Client: The target is a GNAT superfamily N-acetyltransferase from Lactovum miscens.

Target sequence: MELRGMNRSQFRQAKEIFGQSKDYLQLDGKEVDIKKSARNFFDTLPPGKSYAEKFNFGIYEGSQLVGLLDFIQGCPERETDFVGLLLLLPGARQKGVGSQVQKKIVKLAKNHGAKKIGLAVLRNNPQAIKFWISKGYKLKKETRSLGIRANPVSLLKLEI

Starting minibinder: MTEQFVLDALKEDEGKTIVWFMVYLKQNPEVLKLSEEEQYEKFVKYSVEFMLKSDKEYKKIYGQ

A model of the two together, with the target as the first chain:
Amino acid sequence: MELRGMNRSQFRQAKEIFGQSKDYLQLDGKEVDIKKSARNFFDTLPPGKSYAEKFNFGIYEGSQLVGLLDFIQGCPERETDFVGLLLLLPGARQKGVGSQVQKKIVKLAKNHGAKKIGLAVLRNNPQAIKFWISKGYKLKKETRSLGIRANPVSLLKLEI
Amino acid sequence: MTEQFVLDALKEDEGKTIVWFMVYLKQNPEVLKLSEEEQYEKFVKYSVEFMLKSDKEYKKIYGQ
Repeated sequence: MELRGMNRSQFRQAKEIFGQSKDYLQLDGKEVDIKKSARNFFDTLPPGKSYAEKFNFGIYEGSQLVGLLDFIQGCPERETDFVGLLLLLPGARQKGVGSQVQKKIVKLAKNHGAKKIGLAVLRNNPQAIKFWISKGYKLKKETRSLGIRANPVSLLKLEI
Repeated sequence: MTEQFVLDALKEDEGKTIVWFMVYLKQNPEVLKLSEEEQYEKFVKYSVEFMLKSDKEYKKIYGQ
């Protein structure tokens, strides 16, 4: 398994991965806009960050693209790096690729000098929560809702 | 990048949006004196301006 850098010129490759994950991503009947999802993967930033601090990767088994990783340095605070997305095709999940990617995420964060890795998971995705907890991430108490919405996410952190 | 793209992105990725809102509030602690609804409205306005500016800077450097 290898991580390879991706940029906006590879929009079609990212869109294809979202397309192959569409039925999986439609948890509880939610529609997935594949084009917007691929644009969000490249284009969105946390407050105060620059694109120099955002790293998009393709996840490869040999020559085959099997997933996407969005990694952001210094979010939500200076000493924490953030996983914006870890998306794997079903076949790659069954082969333990997620565990291999997590090891590389820890290396990326340590090489940057981060002390922690943070991420958010939807509460309706218990399988993802279980995966991250099995990697040593700890669930943090939710602190805010979004306007009139119930807070739909769990925040997880790993000290490294 | 358009304003509508930013509004749609905040709506579609609730996990990132919560984290980004928390980061915004840490950077702008005076906003905490407002109601939660007003805090979120300021965050949305900020996000539109920030993302549009950031996209212009990206295109200037990388041509895309």

Consultant: All structures and binding effects here are computed by a model rather than measured.

Client: The first mutant is W20Y+V23I. Binder W20 lies against target T44, L45, P46 and P47, and binder V23 against target P47 and P76. Tighter or looser binding?

Consultant: Much looser, by prediction, so the starting design remains the parent. The mutant cannot be placed reliably, and neither edit can be blamed alone.

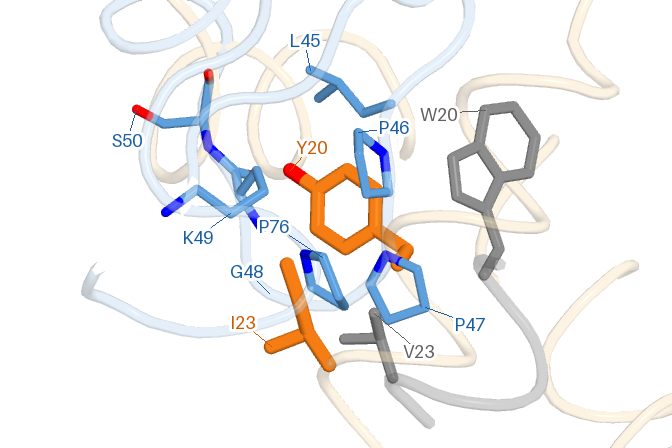
W20Y+V23I overlaid on the parent's pose near target P46, P47 and P76, with old side chains gray, new ones orange and target residues blue. Dashes in these pictures mark polar contacts in a single prediction; the text follows the consensus of the predictions, so the two can differ.

Client: Does F5N+W20Y damage binding? Besides changing W20, it replaces binder F5, which rests on target R39, N40, D43 and T44.

Consultant: It does; predicted binding suffers badly, again with no dependable structure. The shared W20Y is a suspect, but neither mutant isolates it.

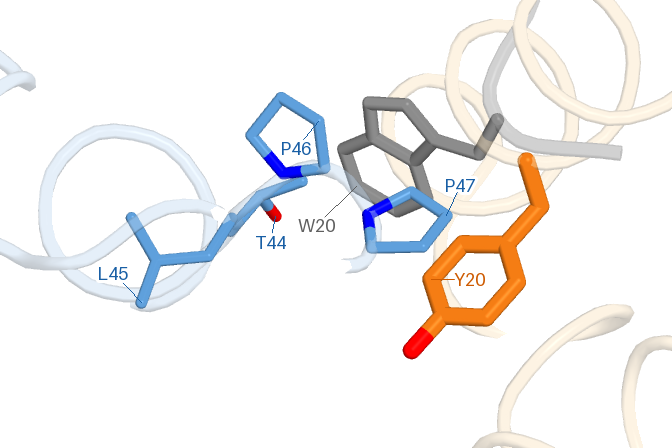
W20Y beside target T44, L45, P46 and P47.

Client: What does I18A+W20Y do to complex formation? Binder I18 touches target L146 and V153.

Consultant: Complex formation is predicted to be favoured, and this becomes the parent. Y20 keeps tryptophan's partners, while A18 only grazes target T143 and I148. Binder K16 trades its salt bridge to target D70 for a hydrogen bond to T44. Tyrosine can therefore work here, perhaps because the smaller alanine lets the helix settle differently.

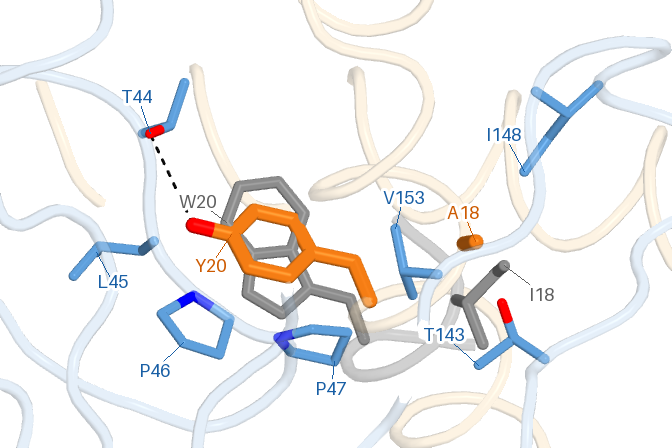
I18A+W20Y with target T44 through P47, T143, I148 and V153.

Client: Does E12K+Y20L improve complementarity? Binder E12 brushes target V32, D33, S37 and N40, and Y20 covers the target's T44–P47 loop.

Consultant: No, predicted binding worsens sharply, with no reliable placement. Leucine may cover the prolines less well than a flat ring, though the charge reversal could also matter.

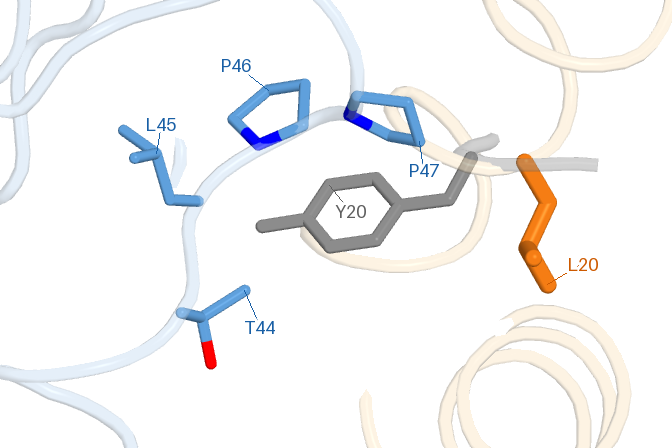
Y20L beside target T44 through P47.

Client: Tighter or looser after E49K+S54A? Binder E49 has no lasting target contact, and S54 meets target Y51.

Consultant: Neither, really, in the model, so the parent stays. K49 finds no steady partner and A54 still meets Y51, suggesting the serine hydroxyl is dispensable.

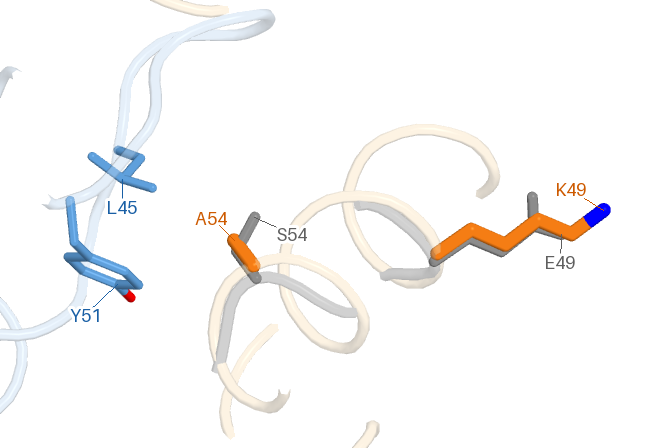
E49K+S54A with target L45 and Y51.

Client: Is E14Q+E36D+Y46L damaging? Binder E14 forms a salt bridge with target K30, and E36 touches target L146. Binder Y46 lies on target P47 and hydrogen-bonds to the G48 backbone.

Consultant: It is; expected binding drops steeply, and no convincing complex emerges. Glutamine lacks the charge, aspartate is shorter, and leucine has neither ring nor hydroxyl. Any of these could contribute.

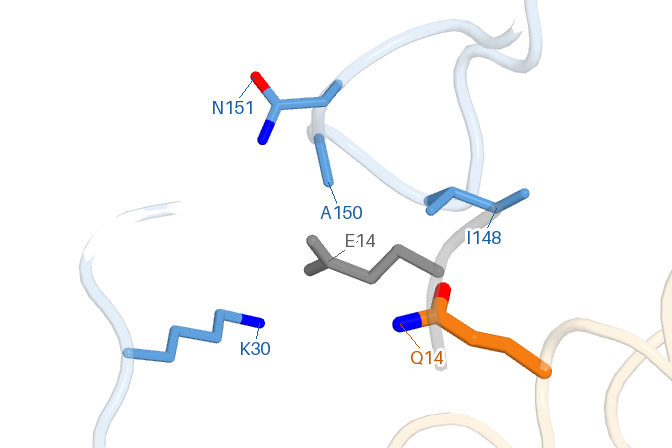
E14Q overlaid on the parent's pose near target K30, I148 and N151.

Client: How does F5E affect complex formation? In this parent, binder F5 leans on target R39 and D43.

Consultant: It is predicted to be strongly disfavoured. E5 holds no steady contact, even with the positive R39. Losing the ring's packing probably hurts, and the negative D43 may repel glutamate.

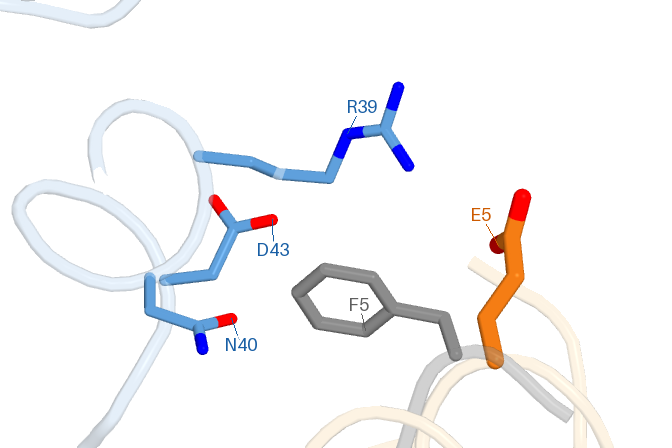
F5E beside target R39, N40 and D43.

Client: Does F5A, replacing that same ring with a methyl-sized side chain, improve the fit?

Consultant: No, modelled binding is far worse. A5 also loses touch with the target. Since alanine is neutral, this parent seems to depend on the ring's packing, and charge repulsion alone cannot explain both results.

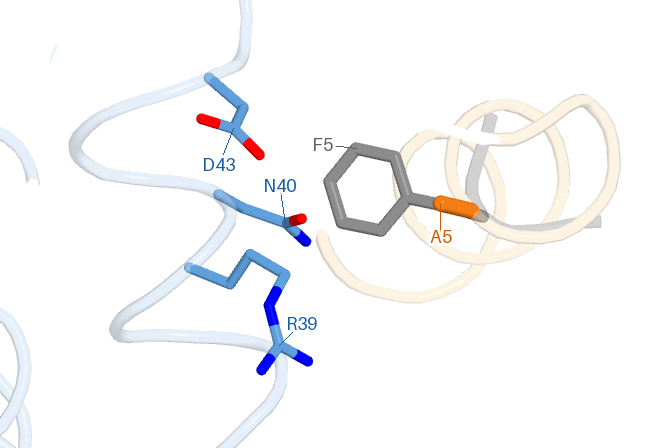
F5A beside target R39, N40 and D43.

Client: Tighter or looser with E14R+E36H+F50L? Binder E14 pairs with target K30, E36 meets target L146, and F50 spans target L45 through G48.

Consultant: Far looser, as predicted by the model. R14 bridges to target D28 but sits near the positive K30 and R149. H36 touches target L146 and G147, and L50 retains only target L45. Repulsion and reduced loop coverage are both plausible causes.

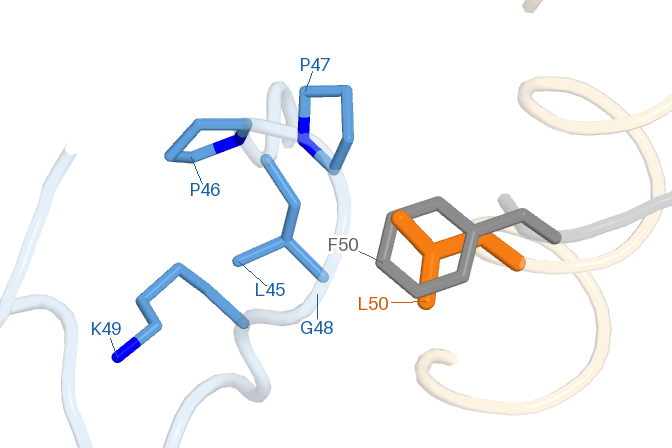
F50L beside target L45 through K49.

Client: Does Y20F harm binding? It removes just the hydroxyl from the binder ring on target T44 through P47.

Consultant: It does; computed binding suffers greatly, and the binder's position becomes uncertain. A polar group on this ring apparently matters, although Y20 shows no hydrogen bond to the target that would explain why.

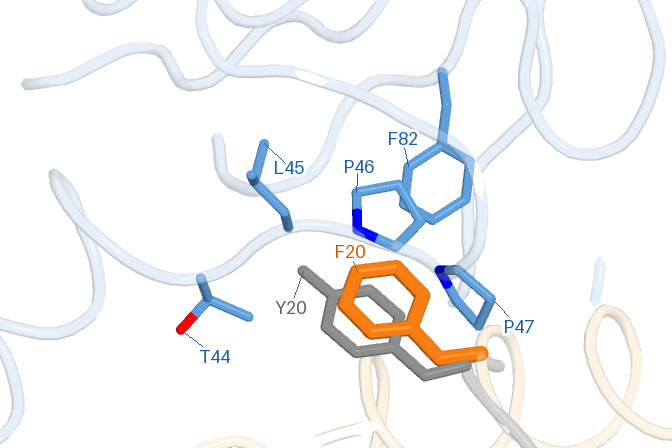
Y20F with target T44 through P47 and F82.

Client: What is the outlook for the complex with F21W? Binder F21 has no consistent target partner in this parent.

Consultant: Its formation is predicted to be heavily disfavoured. W21 reaches target L146, but binder Y24 loses target P47 and binder M51 loses target L45. The larger ring may nudge the binder away from that loop.

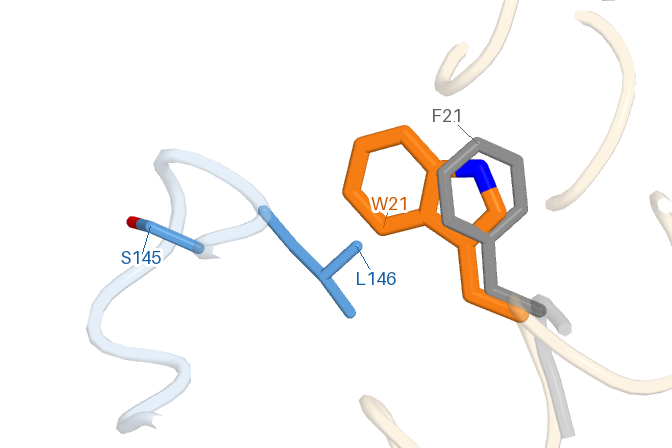
F21W near target S145 and L146.

Client: Does Y46L+F50L improve complementarity? Both binder rings contact target P47 and G48, and F50 also covers target L45 and P46.

Consultant: No, predicted binding worsens greatly, without a trustworthy structure. Leucines probably cannot replace the broad aromatic surface or Y46's hydrogen bond, though each edit's share is unknown.

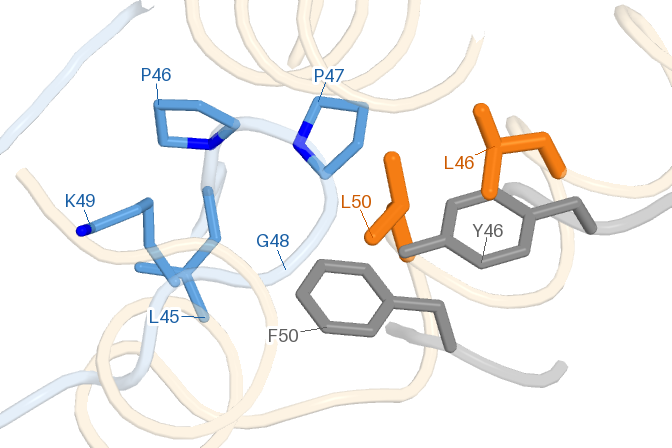
Y46L+F50L overlaid on the parent's pose by target L45 through K49.

Client: Tighter or looser after V19T+F50Y? Binder V19 sits against target F82, and F50 against target L45 through G48.

Consultant: Much looser in the prediction. T19 keeps F82 and adds target A120. Y50 hydrogen-bonds to the target backbone at G48 and K49 but leaves L45, P46 and P47. The new bonds may not repay the lost nonpolar packing, and threonine's polarity could also cost something.

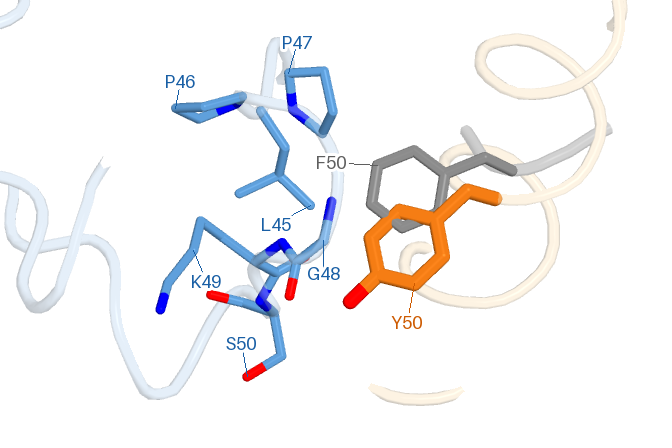
F50Y beside target L45 through S50.

Client: Does S47Y damage binding? Binder S47 makes no sustained contact with the target.

Consultant: It doesn't; predicted binding improves, making this the parent. Binder Y47 lies against target P47 and hydrogen-bonds to the target's L45 backbone. The longer side chain likely fills a gap serine cannot span, outweighing losses elsewhere such as binder E14's salt bridge.

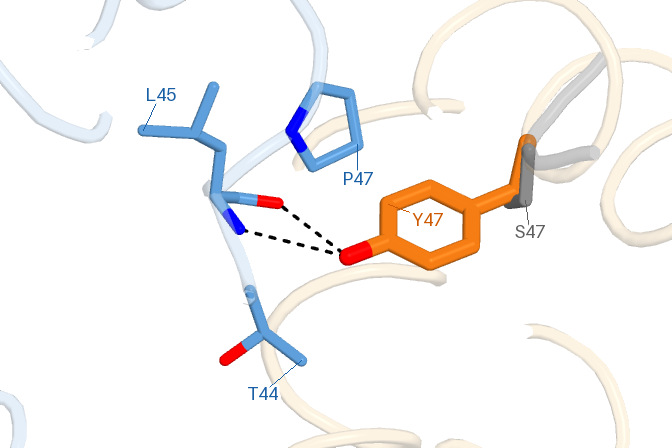
S47Y with target T44, L45 and P47.

Client: What happens to complex formation with F5N+Y20W+V23I? Binder F5 touches target R39 and D43, Y20 target L45 through P47, and V23 target P47 and P76.

Consultant: It is predicted to be favoured, and all three edits carry forward. W20 covers the same stretch, reaches target F82, and hydrogen-bonds to target T44 and the L45 backbone. I23 keeps both prolines, while N5 only skims R39. Tryptophan's added contacts may make F5 dispensable, but no edit is isolated. F5N and V23I each fare badly alongside W20Y in the starting design, so context seems important.

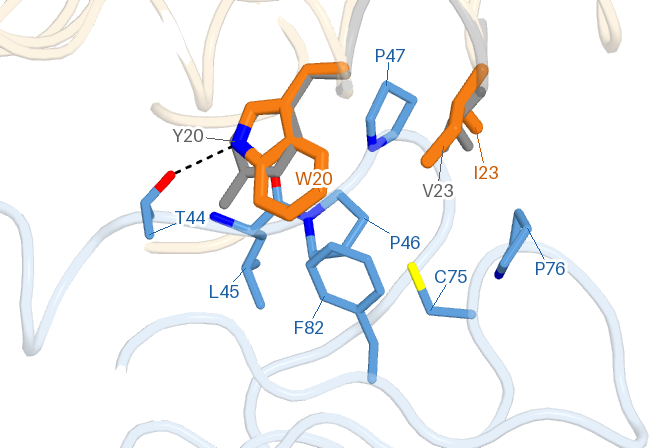
Y20W+V23I with target T44 through P47, P76 and F82.

Client: Does M51K+Y58V improve the fit? Binder M51 nestles against target T44 and L45, and Y58 against target R8 and Y51.

Consultant: No, expected binding is far worse. Binder K51 swaps that packing for hydrogen bonds to target Y51 and the D43 backbone, and V58 loses R8. Binder D8 also loses its salt bridge to target K36. Polar contacts again seem a poor trade for packing, though either edit may be responsible.

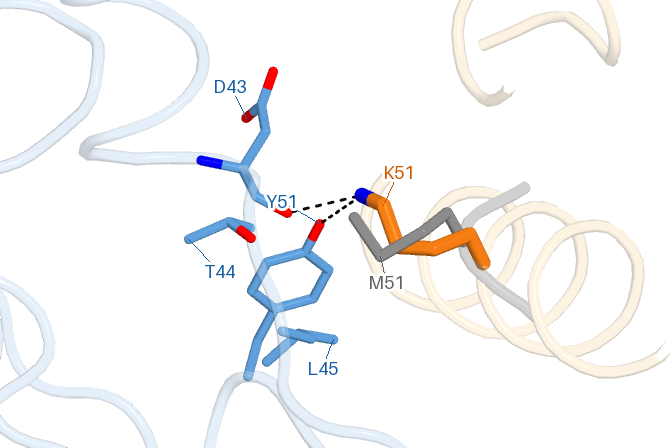
M51K with target D43, T44, L45 and Y51.

Client: Which design is best overall?

Consultant: The one carrying F5N+I18A+V23I+S47Y, with W20 restored. It is predicted to bind far better than the start, with a confidently modelled interface.

Final sequence: MTEQNVLDALKEDEGKTAVWFMIYLKQNPEVLKLSEEEQYEKFVKYYVEFMLKSDKEYKKIYGQ

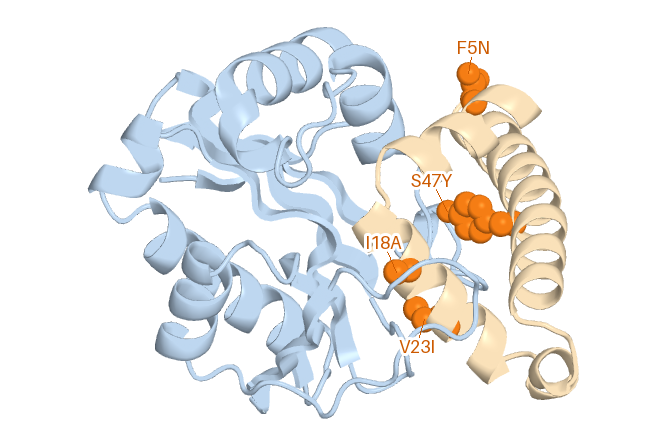
The final complex, with the target pale blue, the binder pale orange and side chains that differ from the start as orange spheres.

Client: What does this target want from a binder?

Consultant: The predictions favour aromatic side chains around the target's T44–G48 loop, covering its prolines and bonding to its backbone. On the binder, that means tryptophan at 20 (or tyrosine in some backgrounds), tyrosines at 46 and 47, and phenylalanine at 50. Nonpolar V19, I23 and M51 support them, with a small residue at 18 and Y58 at the edge. Acidic binder residues D8, E14 and D55 pair with target K36, K30 and R8, respectively.

They argue against phenylalanine at binder position 20, tryptophan at 21, and removing F5 without compensation elsewhere. Combined edits also caution, less conclusively, against replacing the loop-facing rings with leucine or giving up packing at 50 and 51 for hydrogen bonds.